Nanobody design against a Pseudomonadota radical SAM protein

This site, on a radical SAM protein from Pseudomonadota, mixes acidic loops, lysines and exposed aromatic rings. A nanobody has to cover the nonpolar surfaces without leaving the neighbouring polar groups short of partners.

Target sequence: MTDDGVLKALKESGCRWVEIGIETINQDSQNVHKQRVKLAELESTLARVQDAGLPVCSFLVNGFPDQTVDDMKESIDYVCDLIDKELLQTSYLFGLVPYPGSDLYADPKKFGMNLLHHDFRFYHEELPPVYQTEYAKPDDMHKMFLYGVEQLGEAMGRSSTLLDVASVSFTESYGKFWGGSHV

Starting nanobody: QVQLQESGGGLVQAGGSLRLSCAASGTTSNIRVMGWYRQAPGKERELVASITRRGGAYYADSVKGRFTISRDNAKNTVYLQMNSLKPEDTAVYYCAVISFYRSPYGGYDEYWGQGTQVTVSS

In silico complex, binder last:
């Protein structure tokens, strides 16, 4: 379900963290009935967690090797809809980065990725990606990142149950991953 | 947990064909890349071909035009059609799959099959 290290750090923020793999569901779009059932099951689960009084938060990641630009937009829009329905309180959006020292950097073709340059100043989740895939170019992925930041920010601003996880927990979780890199 | 079951290896004469199959079971929802690797005696394991969920494929130069990778997402199964086989294709062939996590570091797990022997006689 989730990375235990990330989930553990984020649970200290007072939020239940879930992975939402909507792009996997959408890739089965030729089977509309299965897609609809999977989405309904997800929403029912989220509603039960909300009924228990537990805030629910999510991650979104742009740049997986099978992700199209439309997939990225649909995932962002769906998460915004979940926030509007108060089935989620917040979501964090990241760009995938093939950091030096990782297998993603060392053997990108294994992961369906083509690295475009090695200027490590640009290896950062909030910058245009340093790679492309068969389905998305860096500029298009970056435009979707900016779209997602704006749309998620607006949706959370409308929410009556906004949880301020990003100001405290995100910095701590981010520092754990980035700080782990420095340690 | 993901379990992989390979099949389809064996002995074939040069110029012949084989079709490898690998079915994934267990927690398969985050598998985004499936692939085939091979390891000949005394050599390092090498990527032969990989395929994304949407069908985008990569091939090693040594097999381009002879091998075709494909996948059936409903069955969580990846295939390698090997045509015009050469003695240098003799190796243990391994199925591998990559599951990604939603993480700033691009976390992933890699799962491997037990391998299936392909022997191409001259």
């Amino acid at each position: 379900m989730t990375d235990d290290g990330v989930l553990k750090a984020l649970k200290e923020s007072g939020c239940r963290w879930v992975e939402i793999g909507i792009e996997t569901i959408n890739q089965d779009s030729q089977n509309v009935h299965k897609q609809r059932v999977k989405l309904a099951e997800l929403e029912s689960t989220l509603a039960r967690v909300q009924d228990a009084g537990l805030p629910v938060c999510s991650f979104l990641v742009n740049g997986f090797p099978d992700q199209t630009v439309d997939d990225m937009k649909e995932s962002i829009d769906y998460v915004c809809d979940l926030i509007d329905k108060e089935l989620l309180q917040t979501s964090y959006l990241f760009g995938l980065v093939p950091y030096p020292g990782s297998d993603l950097y060392a053997d990108p073709k294994k992961f369906g990725m083509n690295l475009l340059h090695h200027d490590f100043r640009f290896y950062h989740e909030e910058l245009p990606p340093v790679y492309q895939t068969e389905y998305a170019k860096p500029d298009d992925m970056h435009k979707m990142f900016l779209y997602g930041v704006e749309q998620l920010g607006e949706a959370m601003g409308r929410s009556s149950t906004l949880l301020d996880v990003a100001s405290v927990s995100f910095t701590e979780s981010y520092g754990k991953f980035w700080g782990g890199s420095h340690v | 947990q993901v379990q992989l079951q390979e099949s389809g290896g064996g002995l074939v004469q040069a110029g012949g064909s084989l079709r490898l199959s690998c079915a994934a079971s267990g927690t398969t929802s985050n598998i985004r890349v499936m692939g085939w690797y091979r390891q000949a005696p005394g050599k390092e394991r090498e990527l032969v071909a990989s395929i994304t969920r949407r069908g985008g494929a990569y091939y090693a130069d040594s097999v381009k035009g002879r091998f075709t990778i494909s996948r059936d997402n409903a069955k969580n199964t990846v295939y390698l059609q090997m045509n015009s086989l050469k003695p240098e294709d003799t190796a243990v062939y391994y199925c591998a799959v990559i599951s990604f996590y939603r993480s700033p570091y691009g976390g992933y797990d890699e799962y491997w099959g037990q391998g299936t022997q392909v022997t191409v006689s001259s």

Numbering runs sequentially along each chain, without an antibody scheme. All structures and outcomes here reflect how a structure prediction model sees the interface, and none is a laboratory measurement. Each trial mutates the current lead, initially the starting nanobody, and is compared with it.

1. R54G removes a CDR2 arginine that forms a salt bridge with target D71, hydrogen bonds to the D66 backbone and lies against Q27, T68 and Y135. Predicted affinity falls sharply, and the variant has no reliable placement. In this design, the arginine probably helps anchor CDR2.

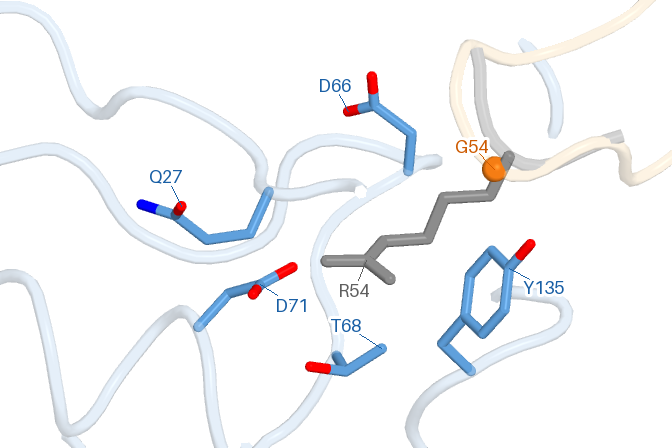
R54G near target D66, D71 and Y135, with the old side chain gray, the new one orange and target residues blue. These views use one predicted model apiece and draw its polar contacts as dashes; the discussion ignores those that don't recur across predictions.

2. R53K changes the adjacent arginine, which hydrogen bonds to target T24 and Q27 and rests against D66. Predicted binding is weaker, and the pose is uncertain. Lysine keeps the charge, so the flat guanidinium group and its extra hydrogen bond donors may be what matters.

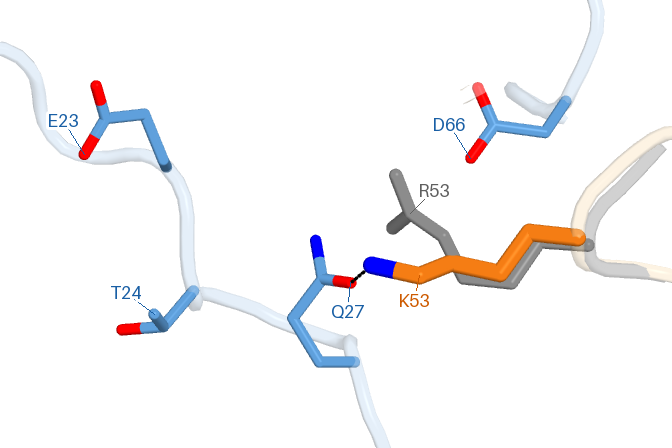
R53K with target T24, Q27 and D66.

3. V33A shortens a CDR1 residue in contact with target F111. The variant is expected to be a much weaker binder, and no dependable pose emerges. Alanine is probably too small to cover the ring.

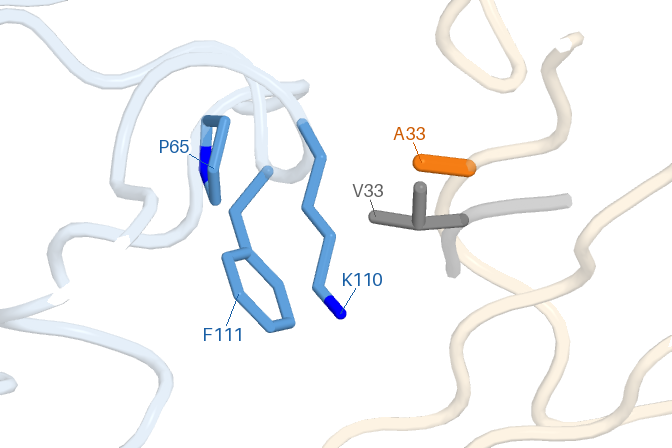
V33A beside target P65, K110 and F111.

4. F100L replaces a CDR3 ring that sits against target F64, P65 and F111. Predicted affinity is far lower, with no convincing binding geometry. Leucine is also hydrophobic, which suggests that this patch needs the broad face of an aromatic ring.

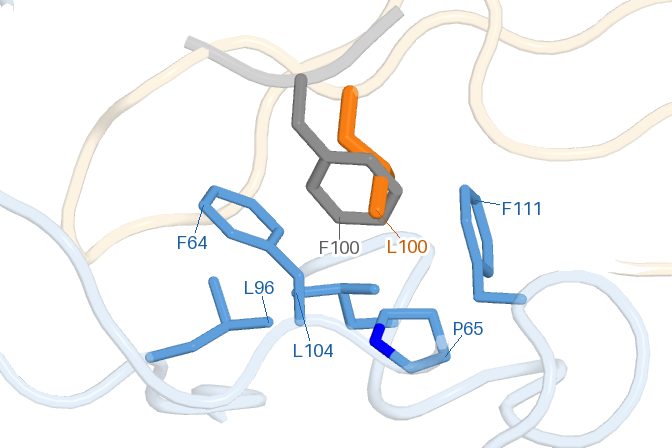
F100L among target F64, P65, L104 and F111.

5. P104F exchanges a CDR3 proline lying against target F94. Predicted binding is much weaker, and the nanobody cannot be placed with confidence. The bulky, rigid ring may fit poorly here.

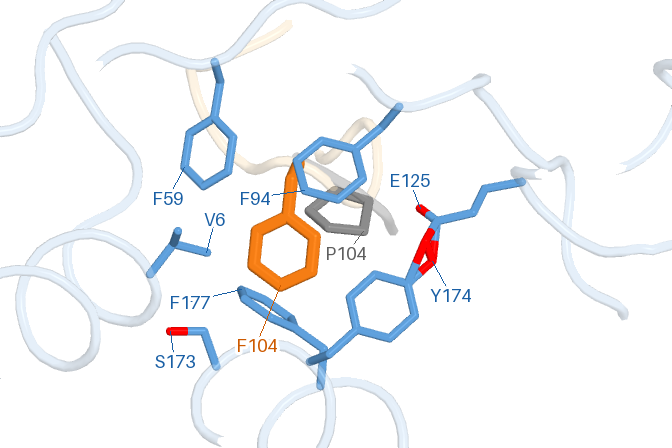
P104F overlaid on the earlier design's pose, near target F59, F94 and Y174.

6. R54S puts a small polar residue in place of the arginine that reaches target D66, D71 and Y135. Predicted affinity drops steeply, again without a trustworthy pose. Like glycine, serine presumably cannot replace those long-range contacts in this design.

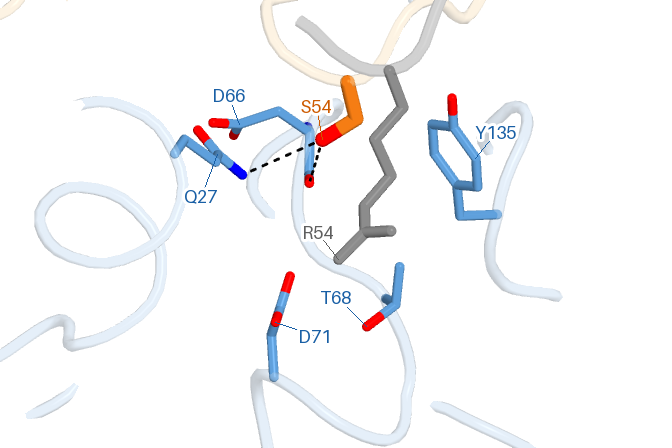
R54S with target D66, D71 and Y135.

7. R102N alters a CDR3 arginine that pairs with target E23 and touches E19, V61 and F64. Predicted affinity rises, and this becomes the current lead. N102 nestles against G21 and hydrogen bonds to the backbone of I22 and V61. A short amide seems to suit these main-chain groups well enough to offset the lost salt bridge, even though binder R32 also loses its pairing with E23.

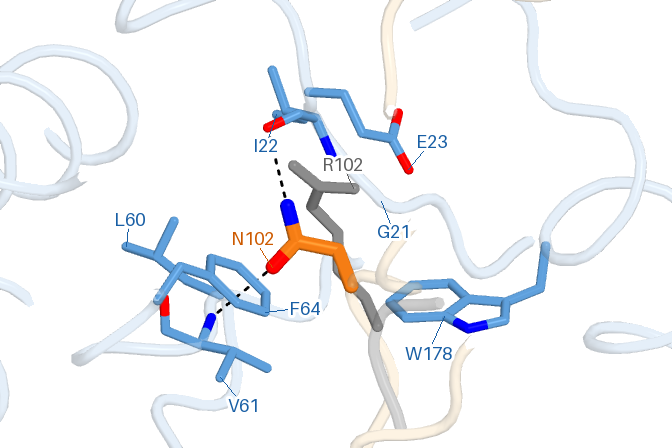
R102N near target G21, I22, E23 and V61.

8. Y105R changes a CDR3 tyrosine that starts out against target F177 and W178 but has no consistent contact in the current lead. Predicted binding is stronger, and the mutation is carried forward. R105 only grazes target L96, while binder N102 gains hydrogen bonds to E23 and contact with L60. The benefit may be indirect, through the way CDR3 settles.

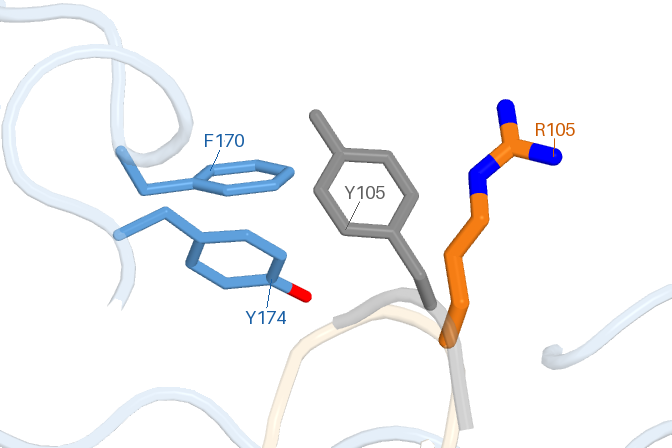
Y105R with target F170 and Y174.

9. I98L swaps isomers at a CDR3 position touching target K110 and F111. The mutation is expected to hurt substantially. Leucine reaches the same residues, but binder F100 loses contact with P65, and N102 its bonds to E23. Isoleucine's branching close to the backbone may help position the rest of the loop.

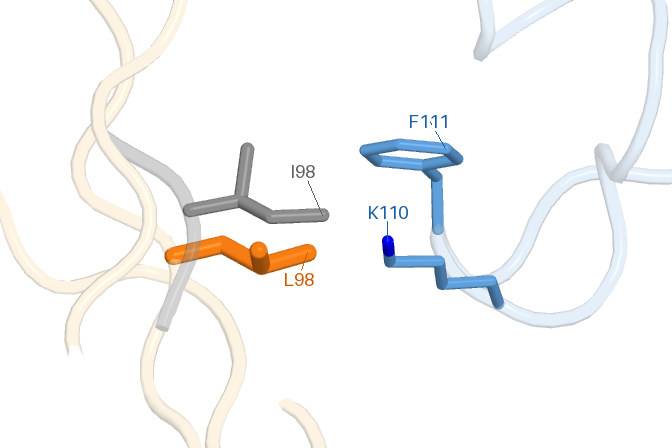
I98L against target K110 and F111.

10. S50D replaces a CDR2 serine that hydrogen bonds to the backbone of target K109. Predicted affinity is lower. D50 lacks that bond and only brushes K109, K110 and G112. Despite the nearby lysines it forms no salt bridge, so the variant probably trades a useful hydroxyl for an unpaired charge.

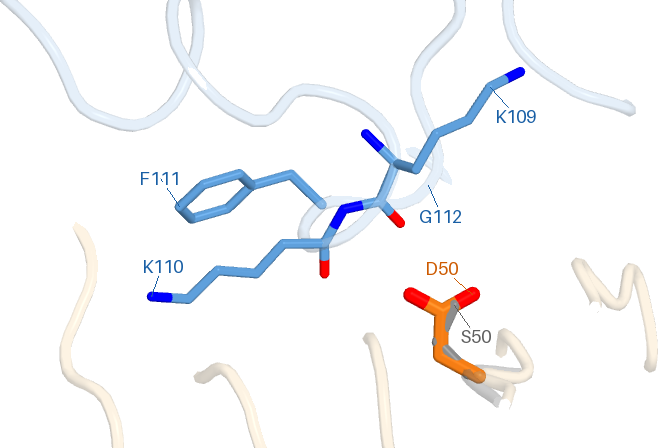
S50D near target K109, K110 and G112.

11. P104R replaces the proline, now resting against target F59 and F94. Predicted affinity is essentially unchanged, so the current lead stands. R104 forms a salt bridge with E19 and contacts F59 and Y174, while binder R105 pairs with E125. These gains may be cancelled by lost contacts, at F94 and between binder F100 and target L104.

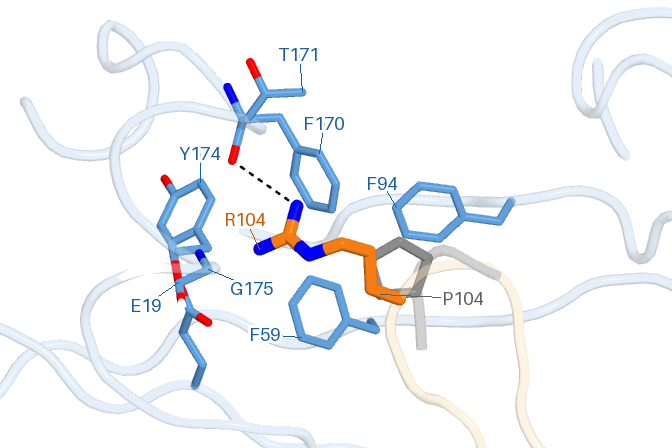
P104R with target E19, F59, F94 and Y174.

12. T52S takes a methyl group from a CDR2 threonine that touches target D66 and Y135 and hydrogen bonds to the latter. The variant is expected to be a weaker binder. Serine keeps the hydrogen bond but loses the close packing, which points to a role for the methyl.

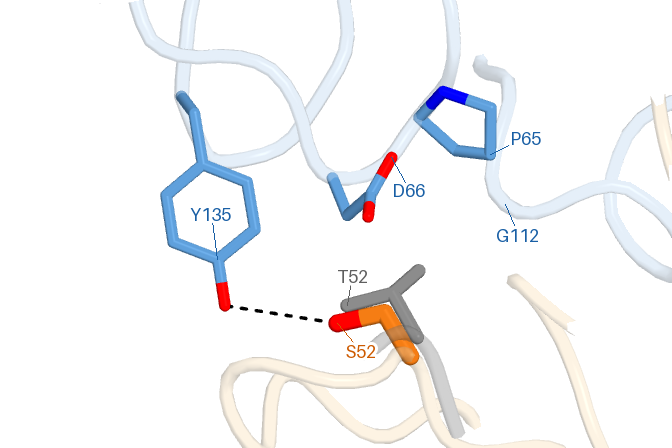
T52S beside target D66 and Y135.

13. R54G and Y101R are made together. R54 engages target D66, T68, D71 and Y135, while Y101 in CDR3 makes only glancing contact with E23, V61 and F64. Predicted binding is far weaker, with no credible pose. The effect cannot be divided between the mutations, although R54G alone behaves similarly in the starting design.

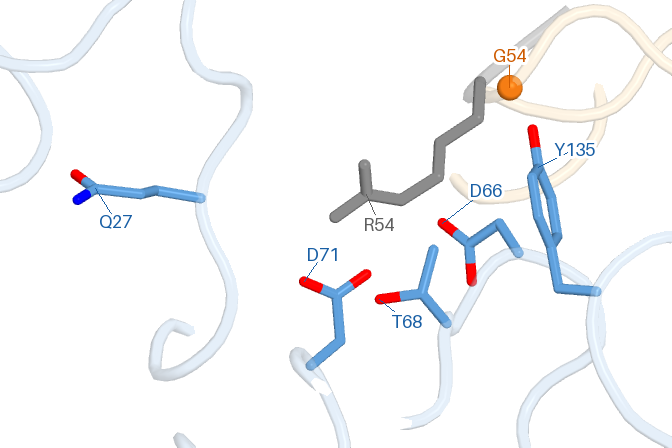
R54G, made alongside Y101R, near target D66, D71 and Y135.

14. R54G is combined with G107D. R54 has those same contacts, and G107 in CDR3 has no consistent target partner. Predicted affinity is higher, and both mutations enter the current lead. The G54 backbone hydrogen bonds to target Y135, while D107 stays without a steady partner. Binder R32 gains a hydrogen bond to T24, T52 meets P65 and framework A74 meets Q30, though T52 loses its bond to Y135. The nanobody may be seated slightly differently, making R54 dispensable. The contacts do not explain why this pairing differs from the previous one, and G107D is never tried alone.

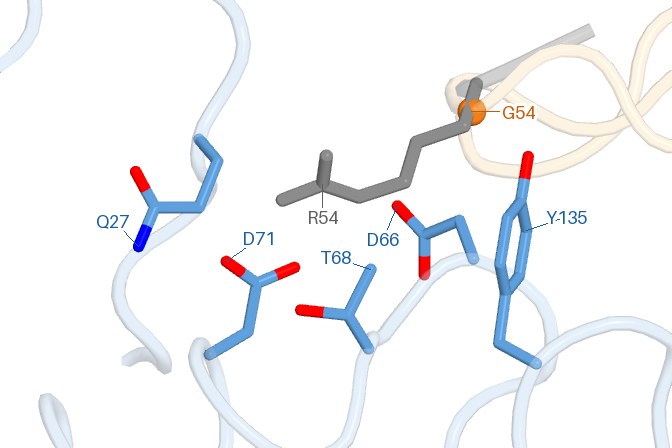
R54G, made alongside G107D, near target D66, D71 and Y135.

15. R32W replaces a CDR1 arginine that forms a salt bridge with target D66, hydrogen bonds to T24 and lies against F64. Predicted affinity falls a long way. Tryptophan covers I22, F64, P65 and D66 but loses the polar links, and binder N102 loses its bond to the I22 backbone. Added nonpolar contact apparently cannot make up for leaving D66 without this charged partner.

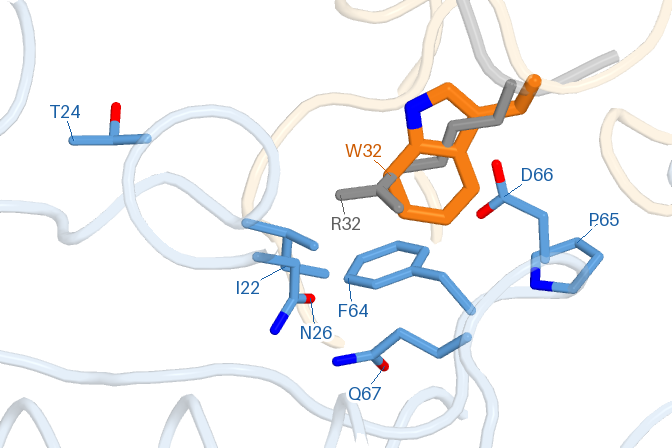
R32W among target I22, T24, F64 and D66.

16. I98F puts a ring in place of the isoleucine that touches target K110 and F111. The variant is expected to be a much weaker binder. F98 keeps both partners, but binder F100 loses contact with P65 and L104. As with leucine, a different shape here seems to unseat the neighbouring aromatic ring.

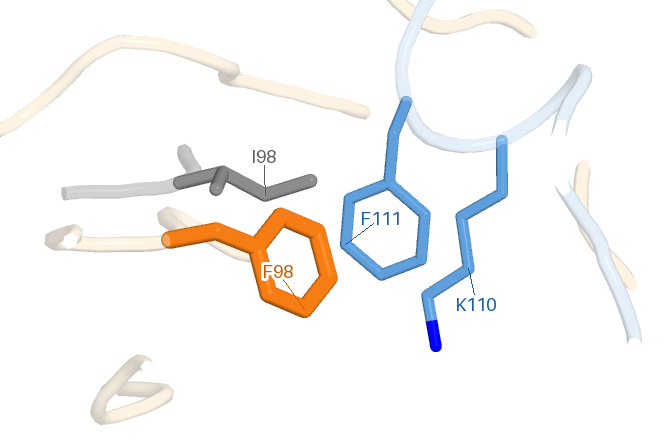
I98F against target K110 and F111.

The best design overall comes from trial 14 and carries R54G, R102N, Y105R and G107D. Its predicted binding is much stronger than that of the starting nanobody, and its modelled interface is moderately confident.

Final nanobody: QVQLQESGGGLVQAGGSLRLSCAASGTTSNIRVMGWYRQAPGKERELVASITRGGGAYYADSVKGRFTISRDNAKNTVYLQMNSLKPEDTAVYYCAVISFYNSPRGDYDEYWGQGTQVTVSS

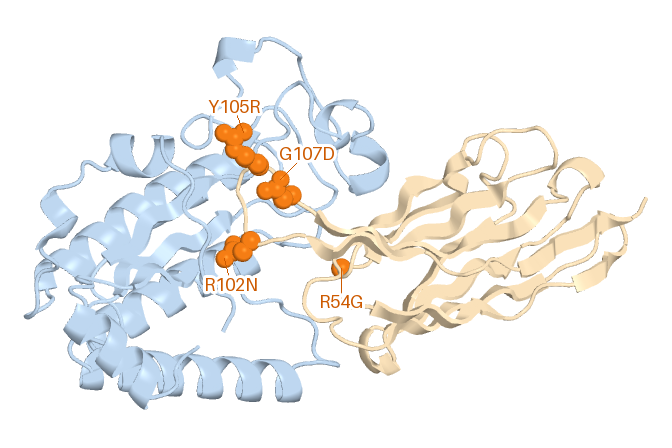
The whole final complex, with the target pale blue, the nanobody pale orange and side chains that differ from the start as orange spheres.

The predictions favor closely fitted hydrophobic side chains over target F64, P65, L104 and F111: an aromatic ring at binder position 100, isoleucine at 98 and valine at 33. Shrinking 33 or 100, or reshaping 98, carries a large predicted cost. Around target T24 and D66, they favor arginine at 32 and 53 and threonine at 52, and even conservative swaps at 52 and 53 are expected to hurt.

Where the target offers backbone groups, the predictions favor small, neutral polar residues: asparagine at 102 near target I22, and serine rather than aspartate at 50. Arginine is preferred to tyrosine at 105, where it ends up against target Y99. Position 104 accepts proline or arginine, while phenylalanine fares badly in the one design where it is tried. Removing R54 is best avoided except as glycine together with D107, where the CDR2 backbone at positions 54 to 56 hydrogen bonds to target Y135.